# Nanobody mutations against a Bacillus sigma 54-interacting transcriptional regulator

The target is a sigma 54-interacting transcriptional regulator from Bacillus, possibly a single domain of it: MAKQFTKNDQPVLITGEIGTGKSRFAQEMAHSFAAQASMKYIYCPIVDEVTLQEAFTHAANHVLYLDEVSAFSIPMQHQVIRFLEDSPATKIIASSSLSLEAMSVSSSFLPELFYRLNVLHIP

The starting nanobody, numbered sequentially along the chain, is: QVQLQESGGGSVQAGGSLKLSCAASGRTISTYNMGWFRQAPGQDREFVATILKSGKTAYADSVKGRFTISRDNAKNTGYLQMNSLKPEDTAVYYCAADLYGTVIVDNGDDYWGQGTQVTVSS

The structures and all effects on binding described here come from computation, with no experiment behind them.

## The CDR2 and CDR3 loops

Step 1 puts N107I into CDR3, and the design ranks about the same. N107 only grazes target Q36 and A37, while isoleucine rests against target S38. That extra contact seems to add little, and the starting design stays.

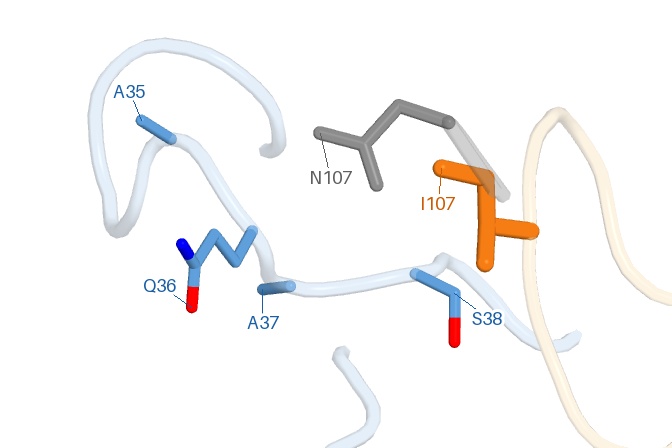
N107I near target Q36, A37 and S38, with the old side chain gray, the new one orange and target residues blue. Dashes in these pictures mark polar contacts in a single prediction; the discussion ignores those that don't recur across predictions.

Step 2 combines K53N in CDR2 with D98L and G101L in CDR3, and ranks worse. The variant cannot be placed reliably on the target. Binder K53 normally forms a salt bridge with target E54, and binder D98 with target K40, so removing both charges is a plausible cause. Leucine also adds bulk where G101 skims target K40 and A55.

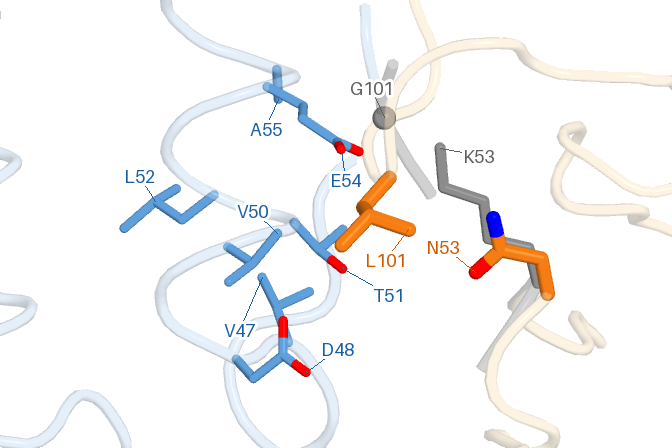
G101L and K53N near target T51, E54 and A55, with the variant laid onto the earlier pose.

Step 3, T57E in CDR2, leaves the ranking essentially unchanged. Threonine and glutamate both just brush target I46, so the new charge has no evident partner. The mutation is not kept.

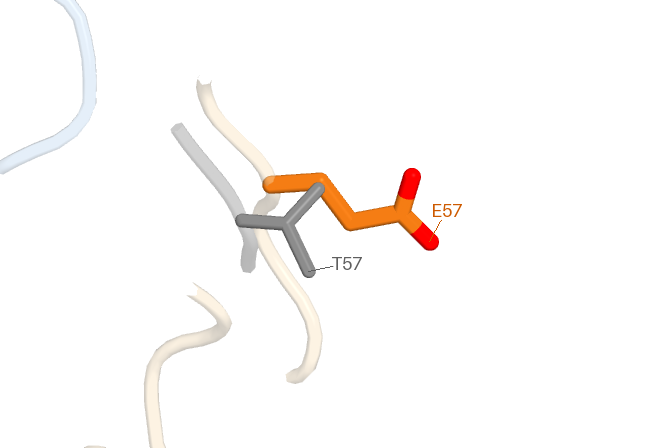
T57E, with no target residue close enough to draw.

## CDR3 and the target strand

Step 4 makes T28S in CDR1 plus L99E and V105S in CDR3. It ranks far better and becomes the best design so far. Position 28 has no lasting contact before or after, and position 99 loses its faint touch on target E54. V105 had a backbone hydrogen bond with target M39, whereas S105 lies against target Y41.

The whole nanobody shifts. Its T102 now pairs backbone to backbone with target Y41, its Y100 hydrogen bonds to target H58, and its L52 reaches target V47. Framework residues E46, F47 and D61 let go of target R24, Y41 and I18, respectively. The gain may come from CDR3 settling differently along the strand, but no single mutation can take the credit. All three carry forward.

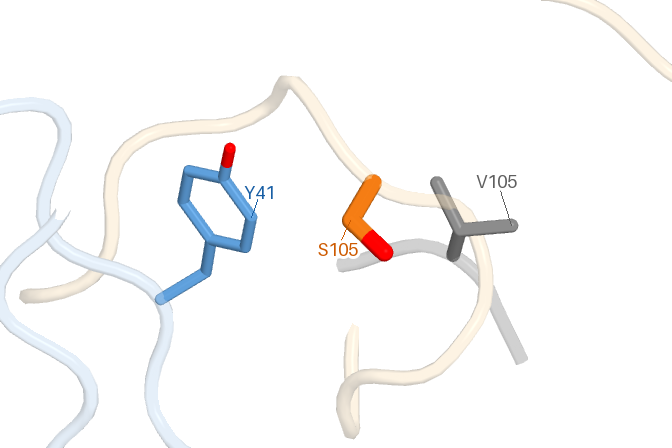
V105S beside target Y41, with the old binder laid onto the new pose.

Step 5 tries A58N in CDR2 with D98S and T102P in CDR3, and the result ranks far worse. No dependable pose emerges. A58 had nestled against target Y43 and I46, D98 had paired with target K40, and T102 had hydrogen bonded to the backbone of target Y41 and Y43. Each mutation could disturb something useful, and this step cannot separate them.

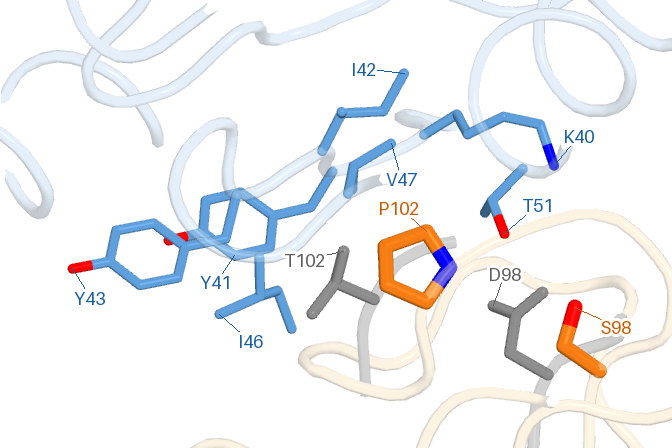
T102P and D98S by target K40, Y41, I42 and Y43.

## Between the target's loop and helix

Step 6 is T50L in CDR2, which ranks far worse. Leucine makes fuller contact with target I46 than threonine did, but the pose moves. Binder V103 gains a backbone hydrogen bond with target Y41, while Y100 loses its bond to target H58, and T102 and I104 come away from target Y43. The larger side chain probably pushes CDR3 out of its preferred seat.

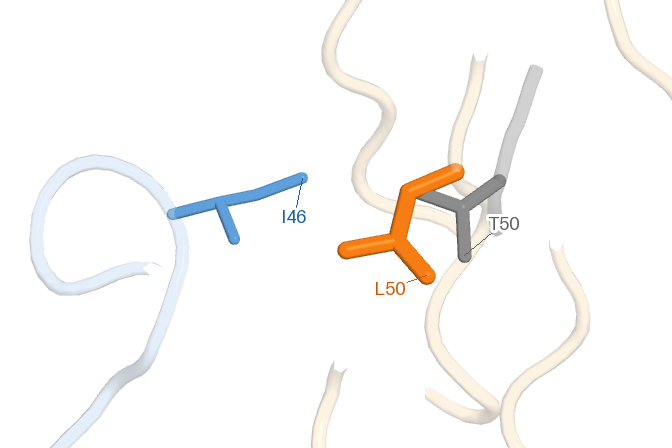
T50L next to target I46.

With Y100N in CDR3, step 7 ranks far worse. The tyrosine lies against E54 and H58 on the target helix and hydrogen bonds to H58. Asparagine still touches H58, but bonds to target K40 instead. A small amide apparently cannot replace a broad ring with a polar tip.

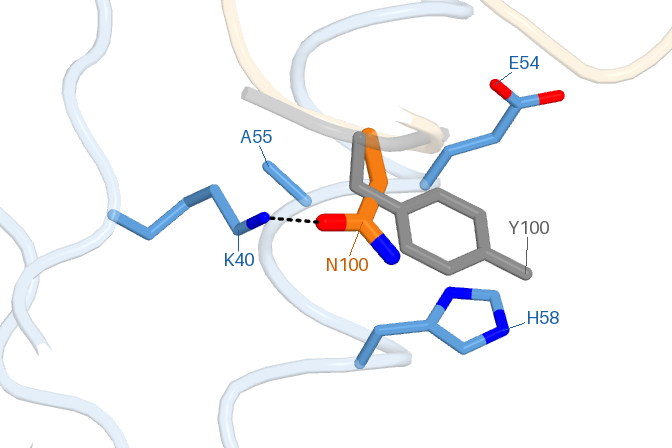
Y100N among target K40, E54, A55 and H58.

Step 8 brings together L52M in CDR2 and Y100L and I104V in CDR3. It ranks far worse, and the model finds no convincing placement. L52 had covered target I46 and V47, and I104 had leaned on target Y41 and Y43. These swaps look mild, but leucine at 100 has neither ring nor hydroxyl for target H58. Given step 7, that is a likely contributor.

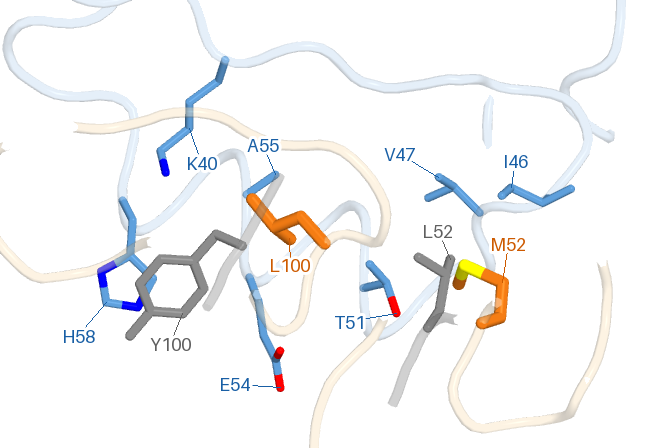
Y100L and L52M near target I46, V47, E54 and H58.

Step 9 takes T102P alone, and the design ranks far worse. Proline touches target I42 and V47, but threonine's hydrogen bonds to target Y41 and Y43 are gone, as expected of a residue with no backbone NH or hydroxyl. Binder L52 also loses target V47, and Y100 loses target E54 and its bond to H58. This mutation could by itself account for the drop in step 5.

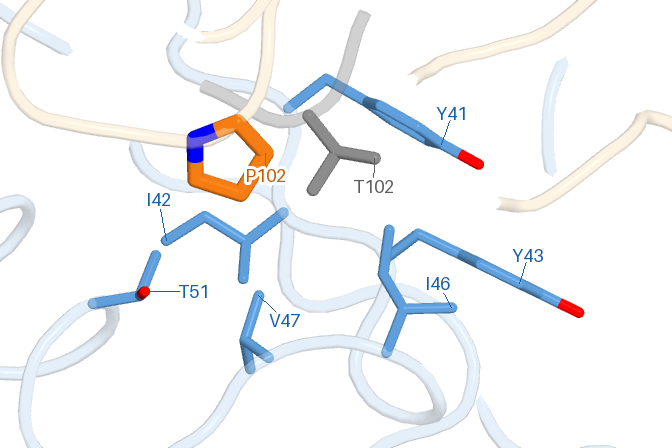
T102P against target Y41, I42, Y43 and V47.

K53Y, in step 10, ranks worse. Tyrosine sits against target T51 and hydrogen bonds to both its side chain and its backbone, and binder T102 picks up target I46. However, the salt bridge to target E54 disappears. Together with step 2, this suggests that the positive charge is worth more here than neutral contacts.

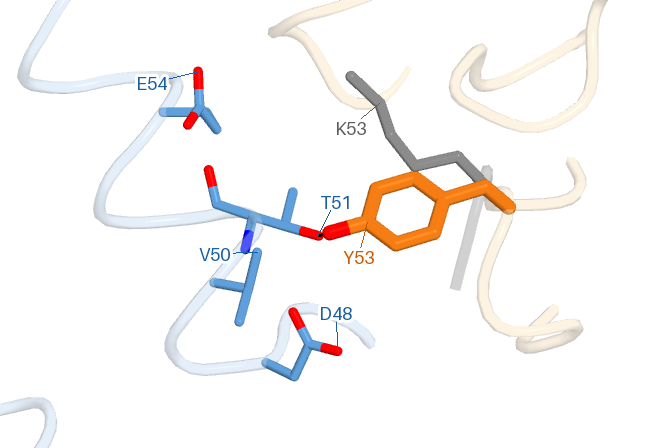
K53Y near target D48, T51 and E54.

## Around target K40, Y41 and Y43

Step 11 changes CDR3 with D98F, T102A and N107D, and ranks far worse. F98 finds no lasting partner in place of the salt bridge, and A102 touches target K40 instead of bonding to Y41 and Y43. In the shifted pose, D107 contacts target S38 and hydrogen bonds to target H62, while binder I104 takes over the backbone pairing with Y41. Binder L52, I104 and S105 lose contact with target V47, Y43 and Y41, respectively. The new bonds do not appear to compensate.

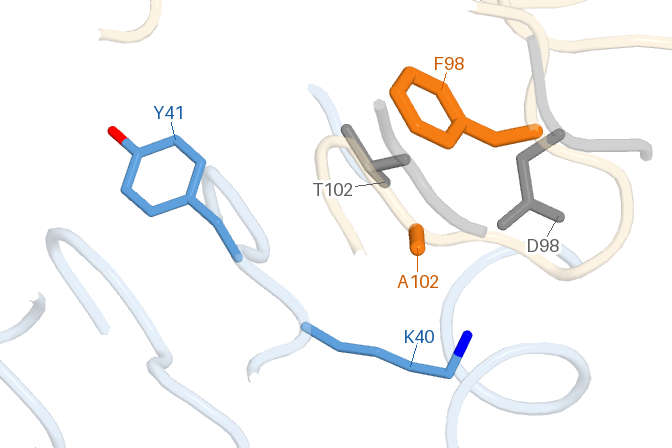
T102A and D98F by target K40 and Y41, with the old binder laid onto the new pose.

Step 12 introduces I104K in CDR3. It ranks better, so K104 joins the best design so far. Lysine lies against target Y41 and Y43 just as isoleucine did, and binder T102 gains contact with Y41. Lysine's long carbon chain can cover aromatic rings, and its charge can interact favorably with their faces. That is only a possible reason, since the contacts change too little to explain the gain.

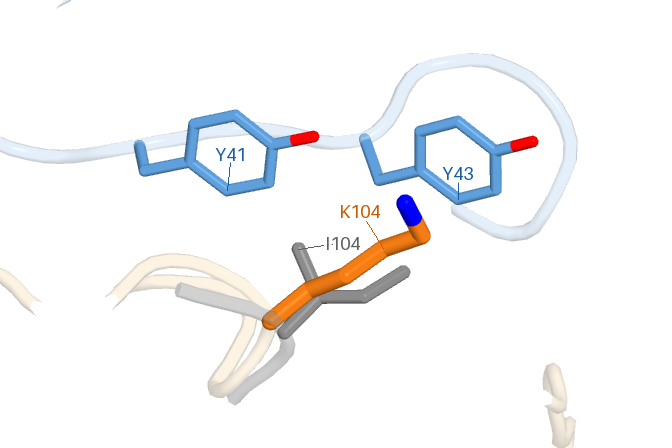
I104K beside target Y41 and Y43.

Step 13 pairs T57I in CDR2 with D106N and D109N in CDR3, and ranks about level. Position 57 still just brushes target I46, and position 106 has no regular partner either way. N109 gives up the aspartate's hydrogen bond to target S38 and salt bridge to target K40, while the backbone of binder G108 bonds to K40. That new bond may offset the loss, or D109 may simply matter little. None of these mutations is kept.

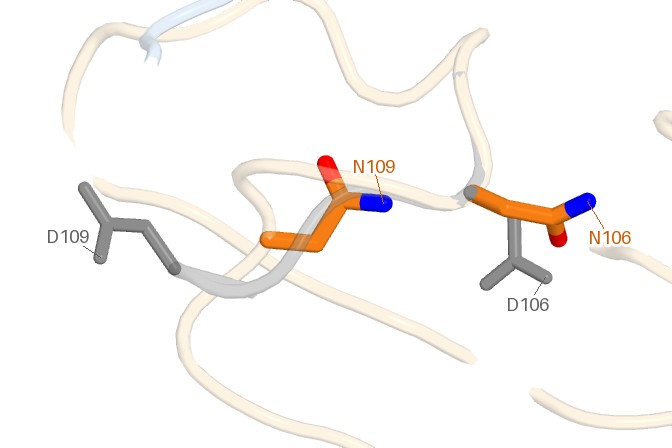
D109N and D106N, with the old binder laid onto the new pose and no target residue close enough to draw.

## The strand and its flanks

Step 14, with L52F, Y100A and N107F, ranks far worse. F52 extends beyond target I46 and V47 to D48 and T51. F107 spreads from target M39 to A26, Q27, Y41 and Y65. Binder N33, S54 and K56 also gain hydrogen bonds to the target. But A100, though near target K40, E54, A55 and H58, cannot hydrogen bond to H58 as tyrosine did, and K104 loses target Y41. Losing Y100 is again a reasonable suspect, and the broader footprint does not rescue the design.

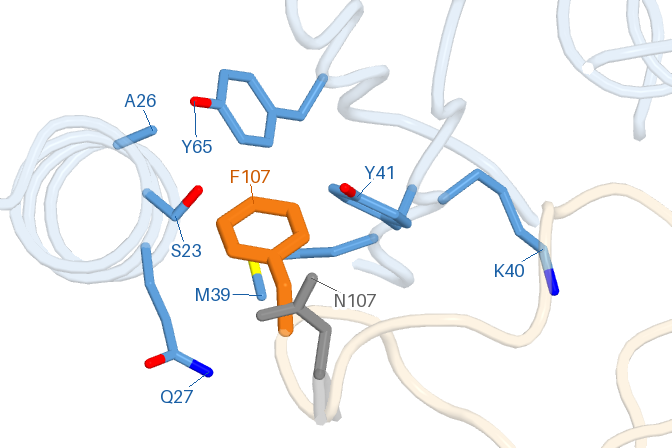
N107F near target A26, Q27, M39, Y41 and Y65, with the old binder laid onto the new pose.

In step 15, T102G, S105D and N107D together rank far worse. The pose is too uncertain to read new contacts. Glycine strips away the side chain that sat among target Y41, I42 and Y43, and may loosen the loop. The aspartates add negative charge where S105 met target Y41 and N107 met target M39, neither of which offers a countercharge.

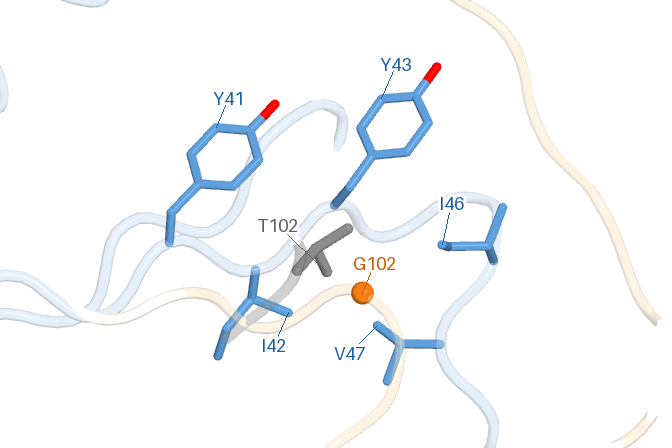
T102G by target Y41, I42 and Y43.

Step 16 is the single mutation D98H, and it ranks far worse. The salt bridge to target K40 goes, and histidine makes no stable contact in return. This is the cleanest evidence for an acid at 98, and it agrees with the leucine, serine and phenylalanine variants, all of which also ranked worse.

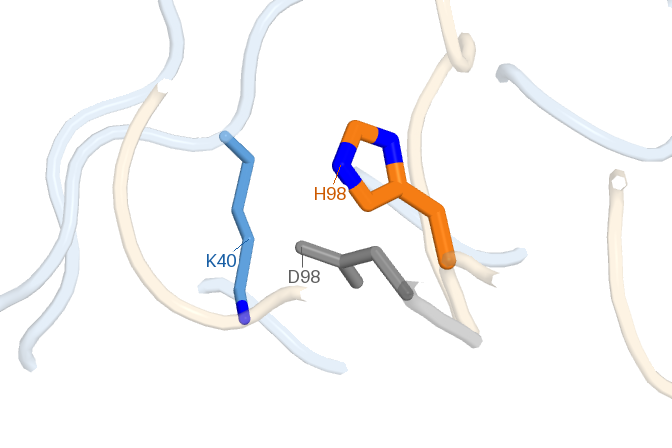
D98H near target K40.

Step 17 combines T102F with S105D and N107D. This too ranks far worse, without a trustworthy pose. Phenylalanine lacks threonine's hydroxyl and may be too large to fit against the target strand. Because step 15 has the same aspartates, though, they could be responsible in both cases, whatever the size of residue 102.

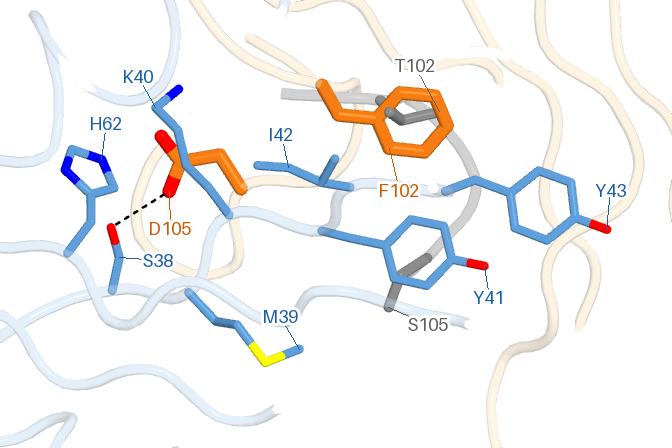
T102F and S105D along the target strand from S38 to Y43, with H62 nearby.

Step 18 makes Y100L, K104Y and N107S, and the design ranks far worse. Again the nanobody cannot be placed with confidence. It gives up the tyrosine that bonds to target H58, the lysine on target Y41 and Y43, and the asparagine against target M39. Step 7 points toward position 100, but the others may contribute.

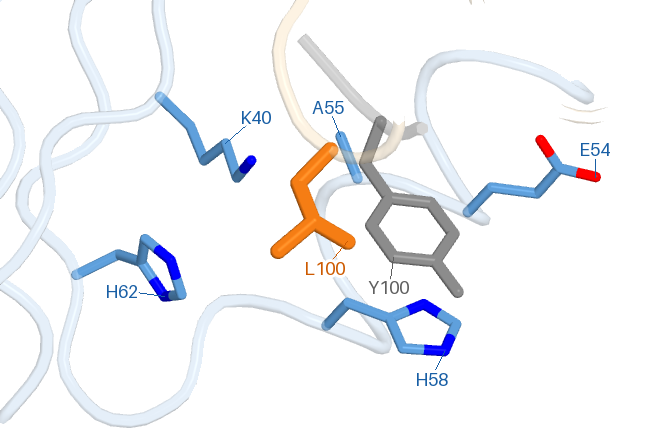
Y100L near target K40, E54, A55 and H58, with the variant laid onto the earlier pose.

## What this target wants from a binder

The best design overall comes from step 12 and carries T28S, L99E, I104K and V105S. It ranks far better than the start, and its predicted interface is moderately confident.

Its sequence is: QVQLQESGGGSVQAGGSLKLSCAASGRSISTYNMGWFRQAPGQDREFVATILKSGKTAYADSVKGRFTISRDNAKNTGYLQMNSLKPEDTAVYYCAADEYGTVKSDNGDDYWGQGTQVTVSS

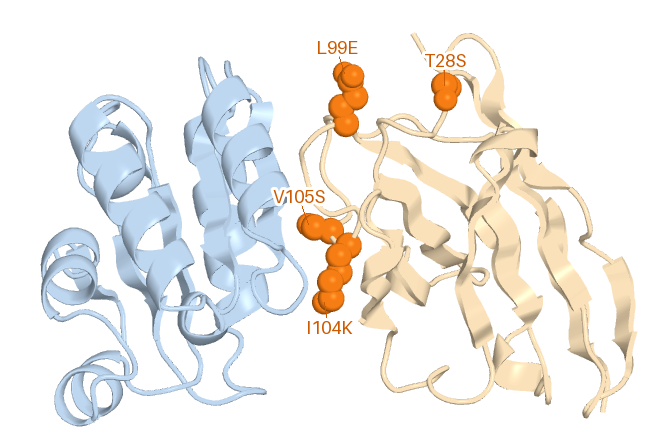
The final complex, with the target pale blue, the binder pale orange and side chains that differ from the start as orange spheres.

The predictions favor a CDR3 that runs along the target strand from S38 to Y43. At its center is binder T102, with a backbone free to pair with target Y41 and a small polar side chain. Lysine is preferred over isoleucine at 104, against target Y41 and Y43. S105 also meets Y41, though its benefit is never separated from T28S and L99E.

On either side, the predictions favor an acid at binder 98 for target K40, tyrosine at 100 for target H58, and a positive charge at 53 for target E54. Binder L52 and A58 supply nonpolar contact around target I46, although neither is tested alone. Position 57 looks tolerant, and D109 appears less important than D98 despite sharing its partner.

The changes to avoid are proline at 102, a bulkier residue such as leucine at 50, loss of the charges at 53 and 98, and smaller nonaromatic residues at 100. Added contacts elsewhere do not make up for these in the predictions, so check first that a mutation leaves CDR3 seated on the strand.